# Side-chain requirements for a nanobody against an NTF2 family protein

A binder at this site must cover a surface that is largely nonpolar but interspersed with charged side chains and backbone groups that need hydrogen-bond partners. The target is a nuclear transport factor 2 (NTF2) family protein from Flavobacterium, possibly a single domain of it, and the binder is a 126-residue nanobody. All structures and binding outcomes described here come from computation, and none has been measured.

Target sequence: MKKIALVFICCITLVLNAQEDKAIERDIKATITTFFEGLHTADTLKIQLVCSDDIIIQSVIKPQGENQFKRIVTSKEMFYELINAIPKDAEIEERLLDYKIQVDGGMAHVWTPYEFYMRNELVHTGVNSFQLFKSNKGWKIIYLLDTRHKIELQ

Starting nanobody: QVQLVESGGGLVQAGGSLRLSCAASGNIVPFYTMGWYRQTPGSQRELVATIRRSRGKDAGNTNYVDSVKGRFTISGDNAKNTVYLQMSSLKPEDTAVYYCNLKSDYDVLGIDIDYWGQGTQVTVSS

Computed backbone of the complex, before any changes:
């Protein structure tokens, strides 16, 4: 009786922990989804809801004809200004191919391979590296670093 | 959204001059390239000249197709978001529809977005 009751209590706690982890990952995915919904509609107010005020935005590229990688640093003001300027008929869509999520308390990292489309034509591919922080107002993106690989034209 | 309005085309005799203008309006990003392309019926649009632009600044790198070097000059008026193509020593083979282009540099997103004017006819008679 005592050993059976202990095993039952352990199984209940394992199930409850698994459900809490799924809820945390769902919330993190929802944060990322909101970010891209804002990008796809050029809605910087929506993007700002899920970004920290001091978000860091950078990219790693290999410029055409060069042997070295280059790091681009973009201020949040420039990032929002450029998004606001995207015409609606550009029909941009970043399609995420996967989510690899790591969580430790109030910190999360999300690795998202992606394809970037304009008017249903593939423009480039890459990976997003998101760092997130759990604030009193929910998960916020505090650092976005991406890579870009241009499509080779024949 | 960006709109481009060309002007200054027309009929001119060989050896003459014309000045094309292209005024840009709308949400112009901080870094962009403006330029002129031309097209004759049955051909692809050909680059003529480009100028790199920054909001609030004039000077930028220029580029020309070989066939117009020394005859055409591209320049900008930052205050009016306007570029000009000064065409001199015009030849019958310069006859074409000339199109203004603005290429927005969204390097943050890894894309460029092209905007095109409606075109202005240049006809050079012999």
């Amino acid at each position: 009786m005592k050993k059976i009751a202990l095993v039952f209590i352990c199984c209940i706690t394992l199930v409850l922990n698994a459900q809490e982890d799924k809820a945390i990952e769902r919330d993190i995915k929802a944060t990322i989804t909101t970010f891209f919904e804002g990008l796809h509609t050029a809605d910087t107010l929506k993007i700002q809801l899920v970004c920290s005020d001091d978000i860091i935005i950078q990219s790693v590229i290999k410029p055409q004809g060069e042997n070295q990688f280059k790091r681009i640093v973009t201020s949040k003001e420039m990032f929002y200004e450029l998004i606001n300027a995207i015409p609606k008929d550009a029909e941009i869509e970043e399609r995420l191919l996967d989510y690899k999520i790591q969580v430790d308390g109030g910190m999360a990292h999300v690795w998202t391979p992606y394809e970037f489309y304009m008017r249903n034509e593939l423009v480039h591919t890459g990976v997003n590296s998101f760092q997130l922080f759990k604030s009193n107002k929910g998960w916020k993106i505090i650092y976005l670093l991406d890579t870009r690989h241009k499509i080779e034209l024949q | 959204q960006v709109q481009l309005v060309e002007s200054g085309g027309g009929l001119v005799q060989a050896g003459g001059s014309l000045r094309l203008s292209c005024a840009a309006s709308g949400n112009i990003v901080p870094f962009y390239t403006m330029g002129w392309y031309r097209q004759t019926p049955g051909s692809q649009r050909e680059l003529v000249a480009t100028i790199r632009r920054s909001r609030g600044k004039d000077a930028g790198n220029t580029n020309y197709v070989d066939s117009v070097k020394g005859r055409f000059t591209i320049s900008g008026d930052n205050a009016k978001n306007t570029v000009y193509l000064q065409m001199s020593s015009l030849k019958p083979e310069d006859t074409a529809v000339y199109y203004c282009n603005l290429k927005s540099d969204y390097d943050v997103l890894g894309i460029d977005i092209d905007y095109w004017g409606q075109g202005t006819q240049v006809t050079v008679s012999s």

Residues are numbered sequentially along each chain, without an antibody numbering scheme. In the starting model, the nanobody's CDR1 lies against a helix carrying target M78, E81, L82 and A85, and R55 of CDR2 forms a salt bridge with target E81. CDR3 reaches from that helix to the target's I86–P87 loop and neighbouring strands. Every substitution is in the nanobody, and each mutant is built on and compared with the parent sequence, the best design up to that point.

## 1. G110Q

G110, in CDR3, only grazes target V123, H124 and R148. Replacing it with glutamine decreases predicted affinity, and the mutant cannot be placed reliably on the target. The loop may depend on glycine's small size or backbone freedom.

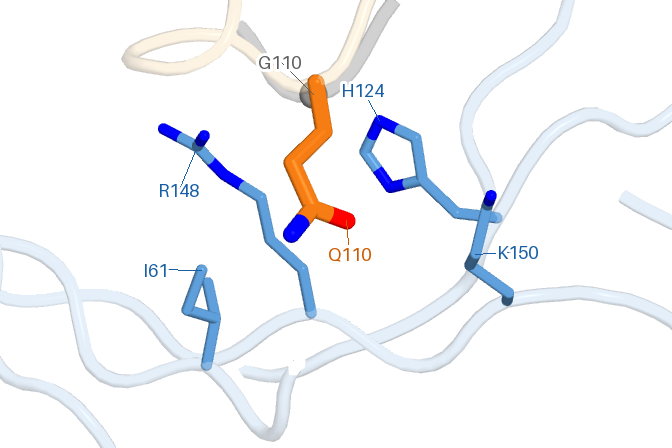
G110Q is shown near target H124, R148 and K150, with the old side chain gray, the new one orange and target residues blue. Each close-up shows one of several predicted models, with close polar atoms joined by dashes; only those that persist from model to model count as bonds in the text.

## 2. V108T and I113S

Both positions lie in CDR3. V108 rests against target T74, F79 and L82 and hydrogen-bonds through its backbone to R148, while I113 touches target P87. With threonine and serine in their places, computed binding goes down and no dependable complex emerges. Each substitution brings a hydroxyl to a largely nonpolar contact, which may be costly, but their effects cannot be separated.

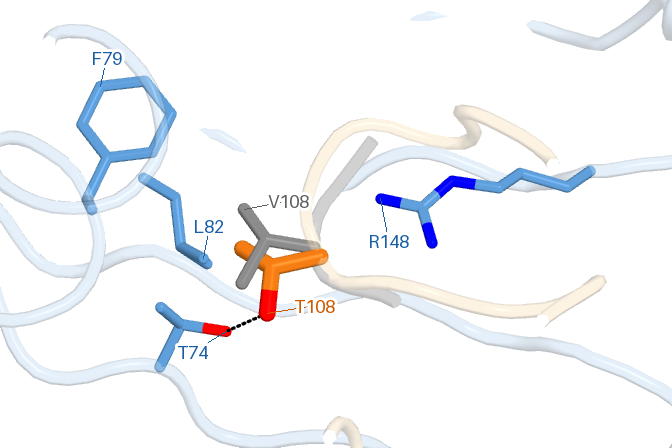
V108T is shown with target T74, F79, L82 and R148.

## 3. G110L

Leucine now replaces the glycine that skims target V123, H124 and R148. Predicted affinity decreases, and the binding geometry is again uncertain. Since polar and nonpolar replacements both fare poorly, the likely difficulty is having a sizeable side chain here at all.

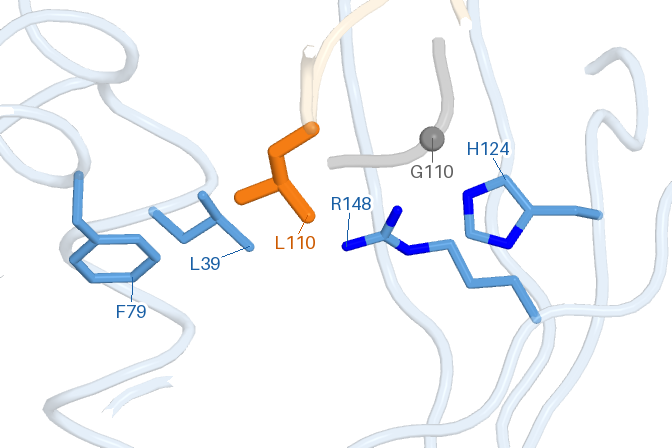
G110L, laid onto the earlier design's pose, is shown with target L39, F79, H124 and R148.

## 4. V108A

Alanine shortens the valine that contacts target T74, F79 and L82. Computed binding goes up, and this mutant becomes the parent sequence.

A108 retains only the T74 contact and the backbone hydrogen bond to R148, but its neighbours gain. Nanobody L109 reaches target F79, the G110 backbone bonds to target H124, and Y106 bonds to the backbone of target I86. Removing the branched side chain seems to let the loop settle more closely.

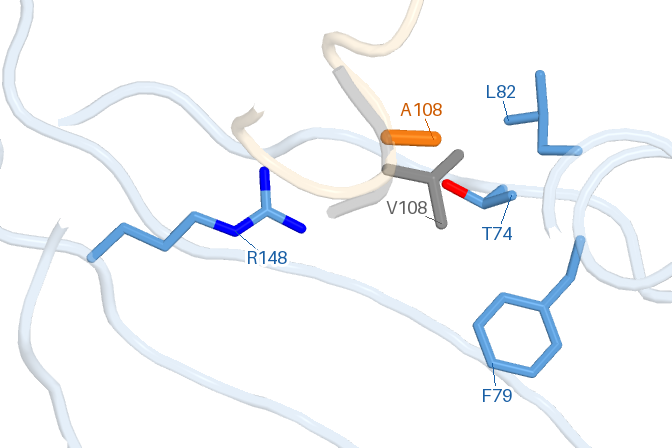
V108A is shown with target T74, F79, L82 and R148.

## 5. F31L and Y106K

F31, in CDR1, touches target M78. Y106, in CDR3, lies against target L82 and I86 and hydrogen-bonds to the backbone of L82, A85 and I86. Introducing leucine and lysine, respectively, decreases predicted affinity sharply.

L31 still touches M78, but K106 loses the tyrosine's contacts and sits near the like charge of target K150. The backbone bond from nanobody L109 to target H124 also disappears. Lost ring packing and charge repulsion make the lysine the likelier cause, although neither substitution is tested alone.

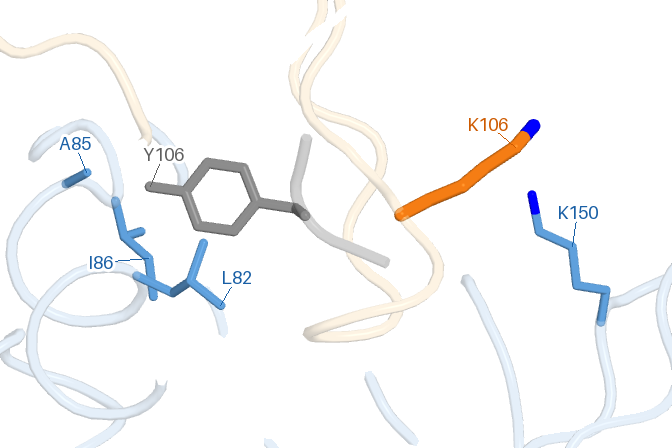
Y106K is shown with target L82, A85, I86 and K150.

## 6. G110K

In the current parent sequence, G110 hydrogen-bonds through its backbone to target H124. With lysine here, computed binding goes down steeply.

K110 appears well connected: it touches target Y114, F116, H124 and R148, forms salt bridges with E94 and D146, and hydrogen-bonds to N128. However, the backbone bonds from nanobody A108 to target R148 and from L109 to target H124 are lost. Accommodating the side chain probably displaces the loop, consistent with the glutamine and leucine results. New salt bridges do not guarantee a better interface.

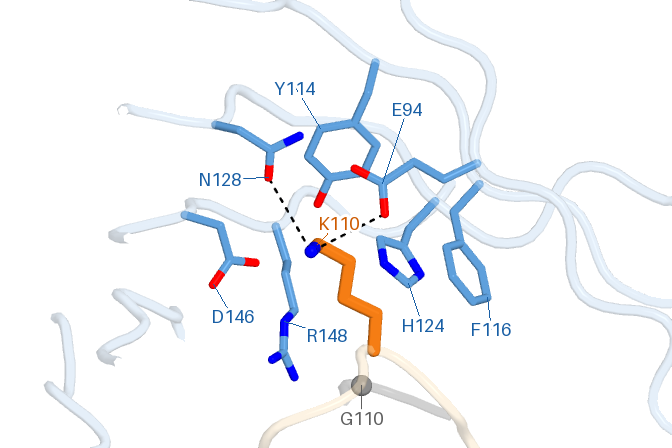
G110K is shown with target E94, Y114, F116, H124, N128, D146 and R148.

## 7. N27K and P30K

Two lysines enter CDR1, replacing N27, which touches target A85, and P30, which touches target M78 and E81. Predicted affinity decreases.

K27 contacts N84 and A85, whereas K30 keeps only M78 and forms no salt bridge with the nearby E81. The nanobody also loses R55's salt bridge with E81 and L109's backbone bond to H124. Added positive charge or the loss of proline's rigidity could be responsible.

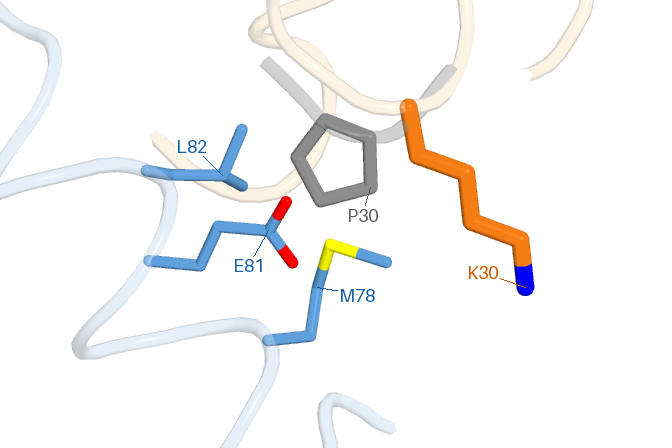
P30K is shown with target M78, E81 and L82.

## 8. L109F

L109, in CDR3, nestles against target F79 and I86, with its backbone bonded to H124. When it is enlarged to phenylalanine, computed binding goes down.

The ring keeps these interactions and adds target L39, L82 and I83, but nanobody Y106 loses its bond to the target I86 backbone and G110 its bond to H124. The pocket apparently admits the ring at the expense of the surrounding loop's fit.

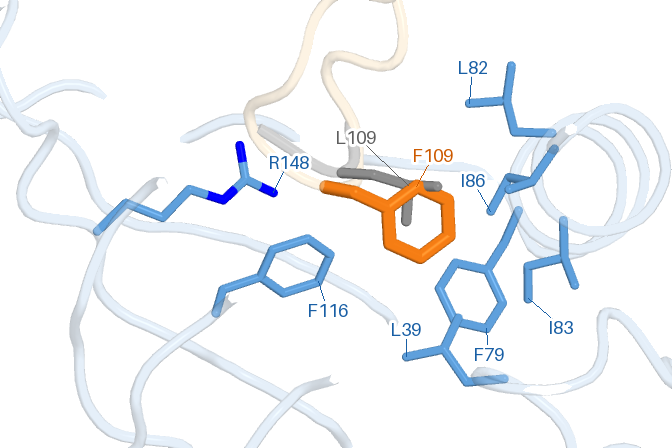
L109F is shown with target L39, F79, L82, I83, I86, F116 and R148.

## 9. P30H

Histidine replaces the CDR1 proline that lies against target M78 and E81. The result is a decrease in predicted affinity.

Like lysine before it, H30 touches only M78, and nanobody L109 again loses its backbone bond to target H124. Proline's compact, rigid ring may seat CDR1 on the helix in a way that also positions CDR3.

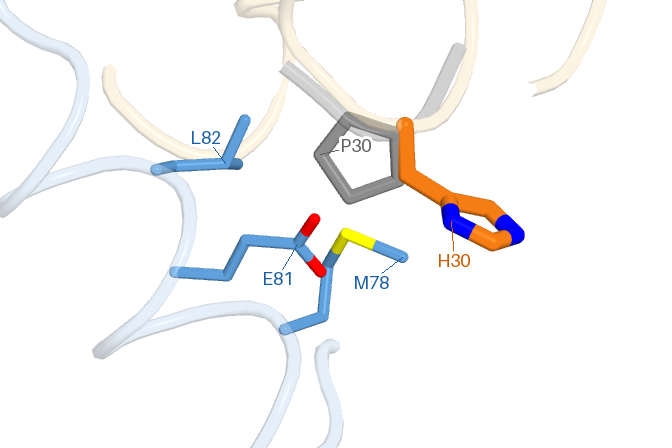
P30H is shown with target M78, E81 and L82.

## 10. N27L

Leucine takes the place of the CDR1 asparagine that touches target A85. Computed binding goes down markedly, and the model offers no trustworthy placement. That small contact does not explain so large a loss; the amide may help shape CDR1 or suit a partly exposed position.

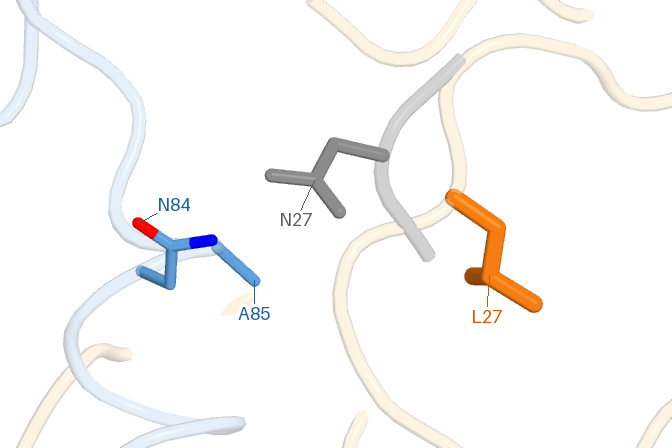
N27L, laid onto the earlier design's pose, is shown with target N84 and A85.

## 11. V29H and I113L

V29, in CDR1, contacts target L82, and I113, in CDR3, contacts target P87. With histidine and leucine substituted, predicted affinity decreases greatly and the arrangement of the complex is unresolved. A larger, polar ring beside L82 seems the more disruptive change, but the altered branching at position 113 may also matter.

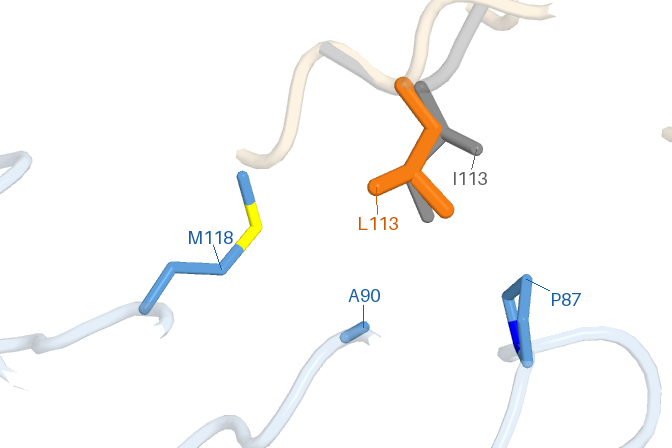
I113L is shown with target P87, A90 and M118.

## 12. L109H

Histidine is placed where leucine meets target F79 and I86. Computed binding goes down by a wide margin, leaving no credible binding geometry. Histidine shares phenylalanine's flat shape and adds nitrogens that need polar partners, so the two results suggest a pocket suited to an aliphatic side chain.

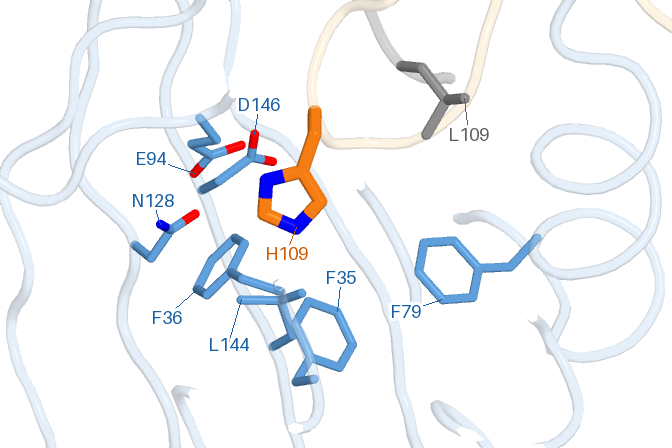
L109H is shown with target F35, F36, F79, E94, N128, L144 and D146.

## 13. D107Y

D107, in CDR3, engages the target only through a backbone hydrogen bond to R148. Changing it to tyrosine increases predicted affinity, and the mutant is carried forward, with V108A, as the parent sequence.

Y107 preserves that bond and lays its ring across target I72, T74, M78 and L82. Nanobody L109 trades target F79 for L39, and Y106 loses its bond to the target I86 backbone. The gain probably comes from covering a mostly nonpolar patch that aspartate leaves unused.

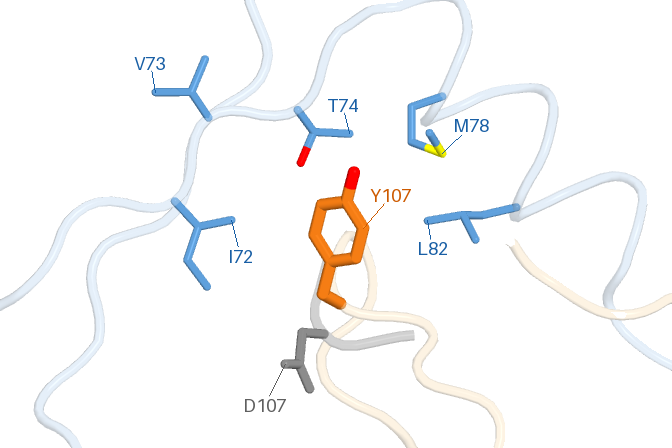
D107Y is shown with target I72, V73, T74, M78 and L82.

## 14. S104A

S104, in CDR3, has no persistent contact with the target. With alanine here, predicted affinity is essentially unchanged, and the parent sequence stands. A104 likewise stays clear of the target, which plausibly explains why the hydroxyl matters so little.

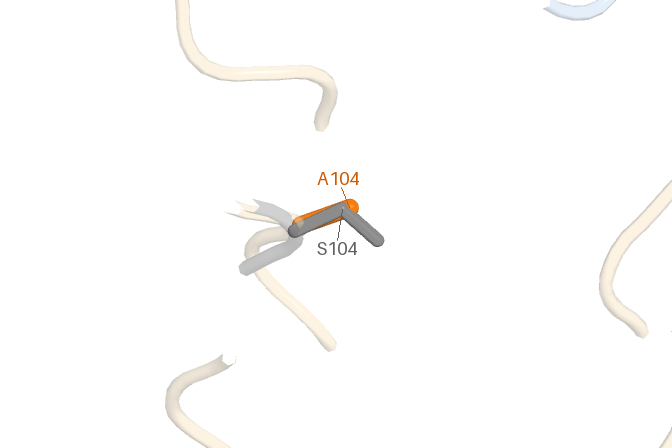
S104A is shown with no target residue close enough to be drawn.

## 15. S104A and Y106F

The same alanine substitution is paired with phenylalanine at position 106, where tyrosine touches target L82, A85 and I86 and hydrogen-bonds to the A85 backbone. Computed binding goes up, and both substitutions are retained.

F106 keeps the nonpolar contacts without the hydrogen bond, and A104 remains out of contact. Because S104A alone is neutral, Y106F is the probable source of the gain. The hydroxyl may cost more to strip of water than its bond repays.

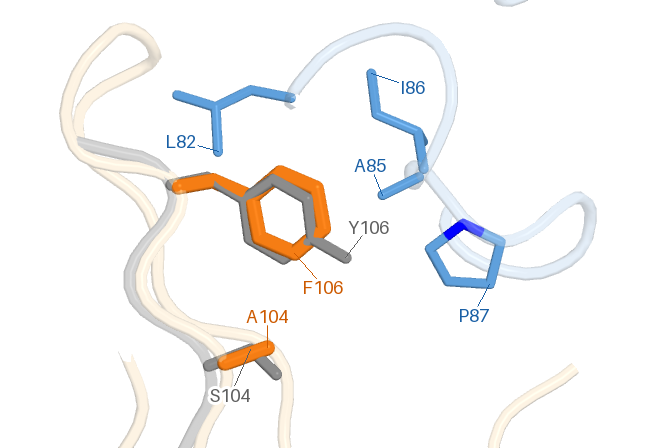
Y106F and S104A are shown with target L82, A85, I86 and P87.

## What the target asks of a binder

The best design combines S104A, Y106F, D107Y and V108A. Its modelled interface is confident, and its predicted affinity is far higher than that of the starting nanobody.

Final nanobody: QVQLVESGGGLVQAGGSLRLSCAASGNIVPFYTMGWYRQTPGSQRELVATIRRSRGKDAGNTNYVDSVKGRFTISGDNAKNTVYLQMSSLKPEDTAVYYCNLKADFYALGIDIDYWGQGTQVTVSS

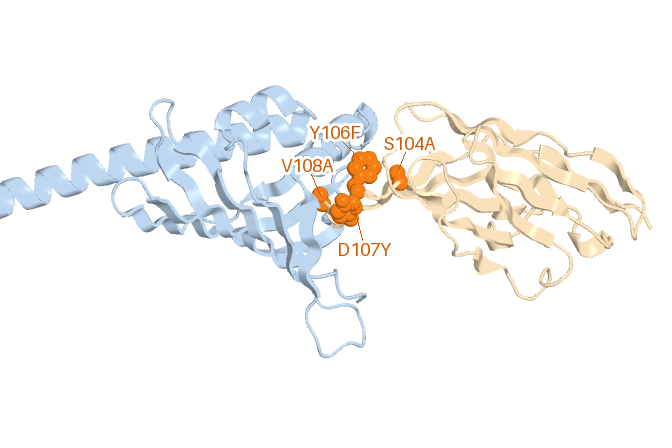
The whole final complex is shown with the target pale blue, the nanobody pale orange and the side chains that differ from the start as orange spheres.

CDR3 carries most of the interface. The predictions favor aromatic rings at nanobody positions 106 and 107: phenylalanine against target L82, A85 and I86, and tyrosine over I72, T74, M78 and L82. They then favor a small alanine at 108, leucine at 109 among target L39, I83 and I86, and glycine at 110. This pattern preserves backbone hydrogen bonds from positions 107 and 108 to target R148 and from 109 to target H124. Nanobody I111 and I113 extend the nonpolar contact to target F116, M118, V123 and P87, although neither is varied alone.

Along the target helix, the predictions favor keeping the nanobody's N27, V29, P30 and F31, together with the salt bridge from R55 to target E81, with the clearest evidence at positions 27 and 30. They disfavor sizeable side chains at 110, rings at 109 and, less certainly, positive charge at 106. Added contacts appear to help only when the CDR3 backbone stays seated against the target.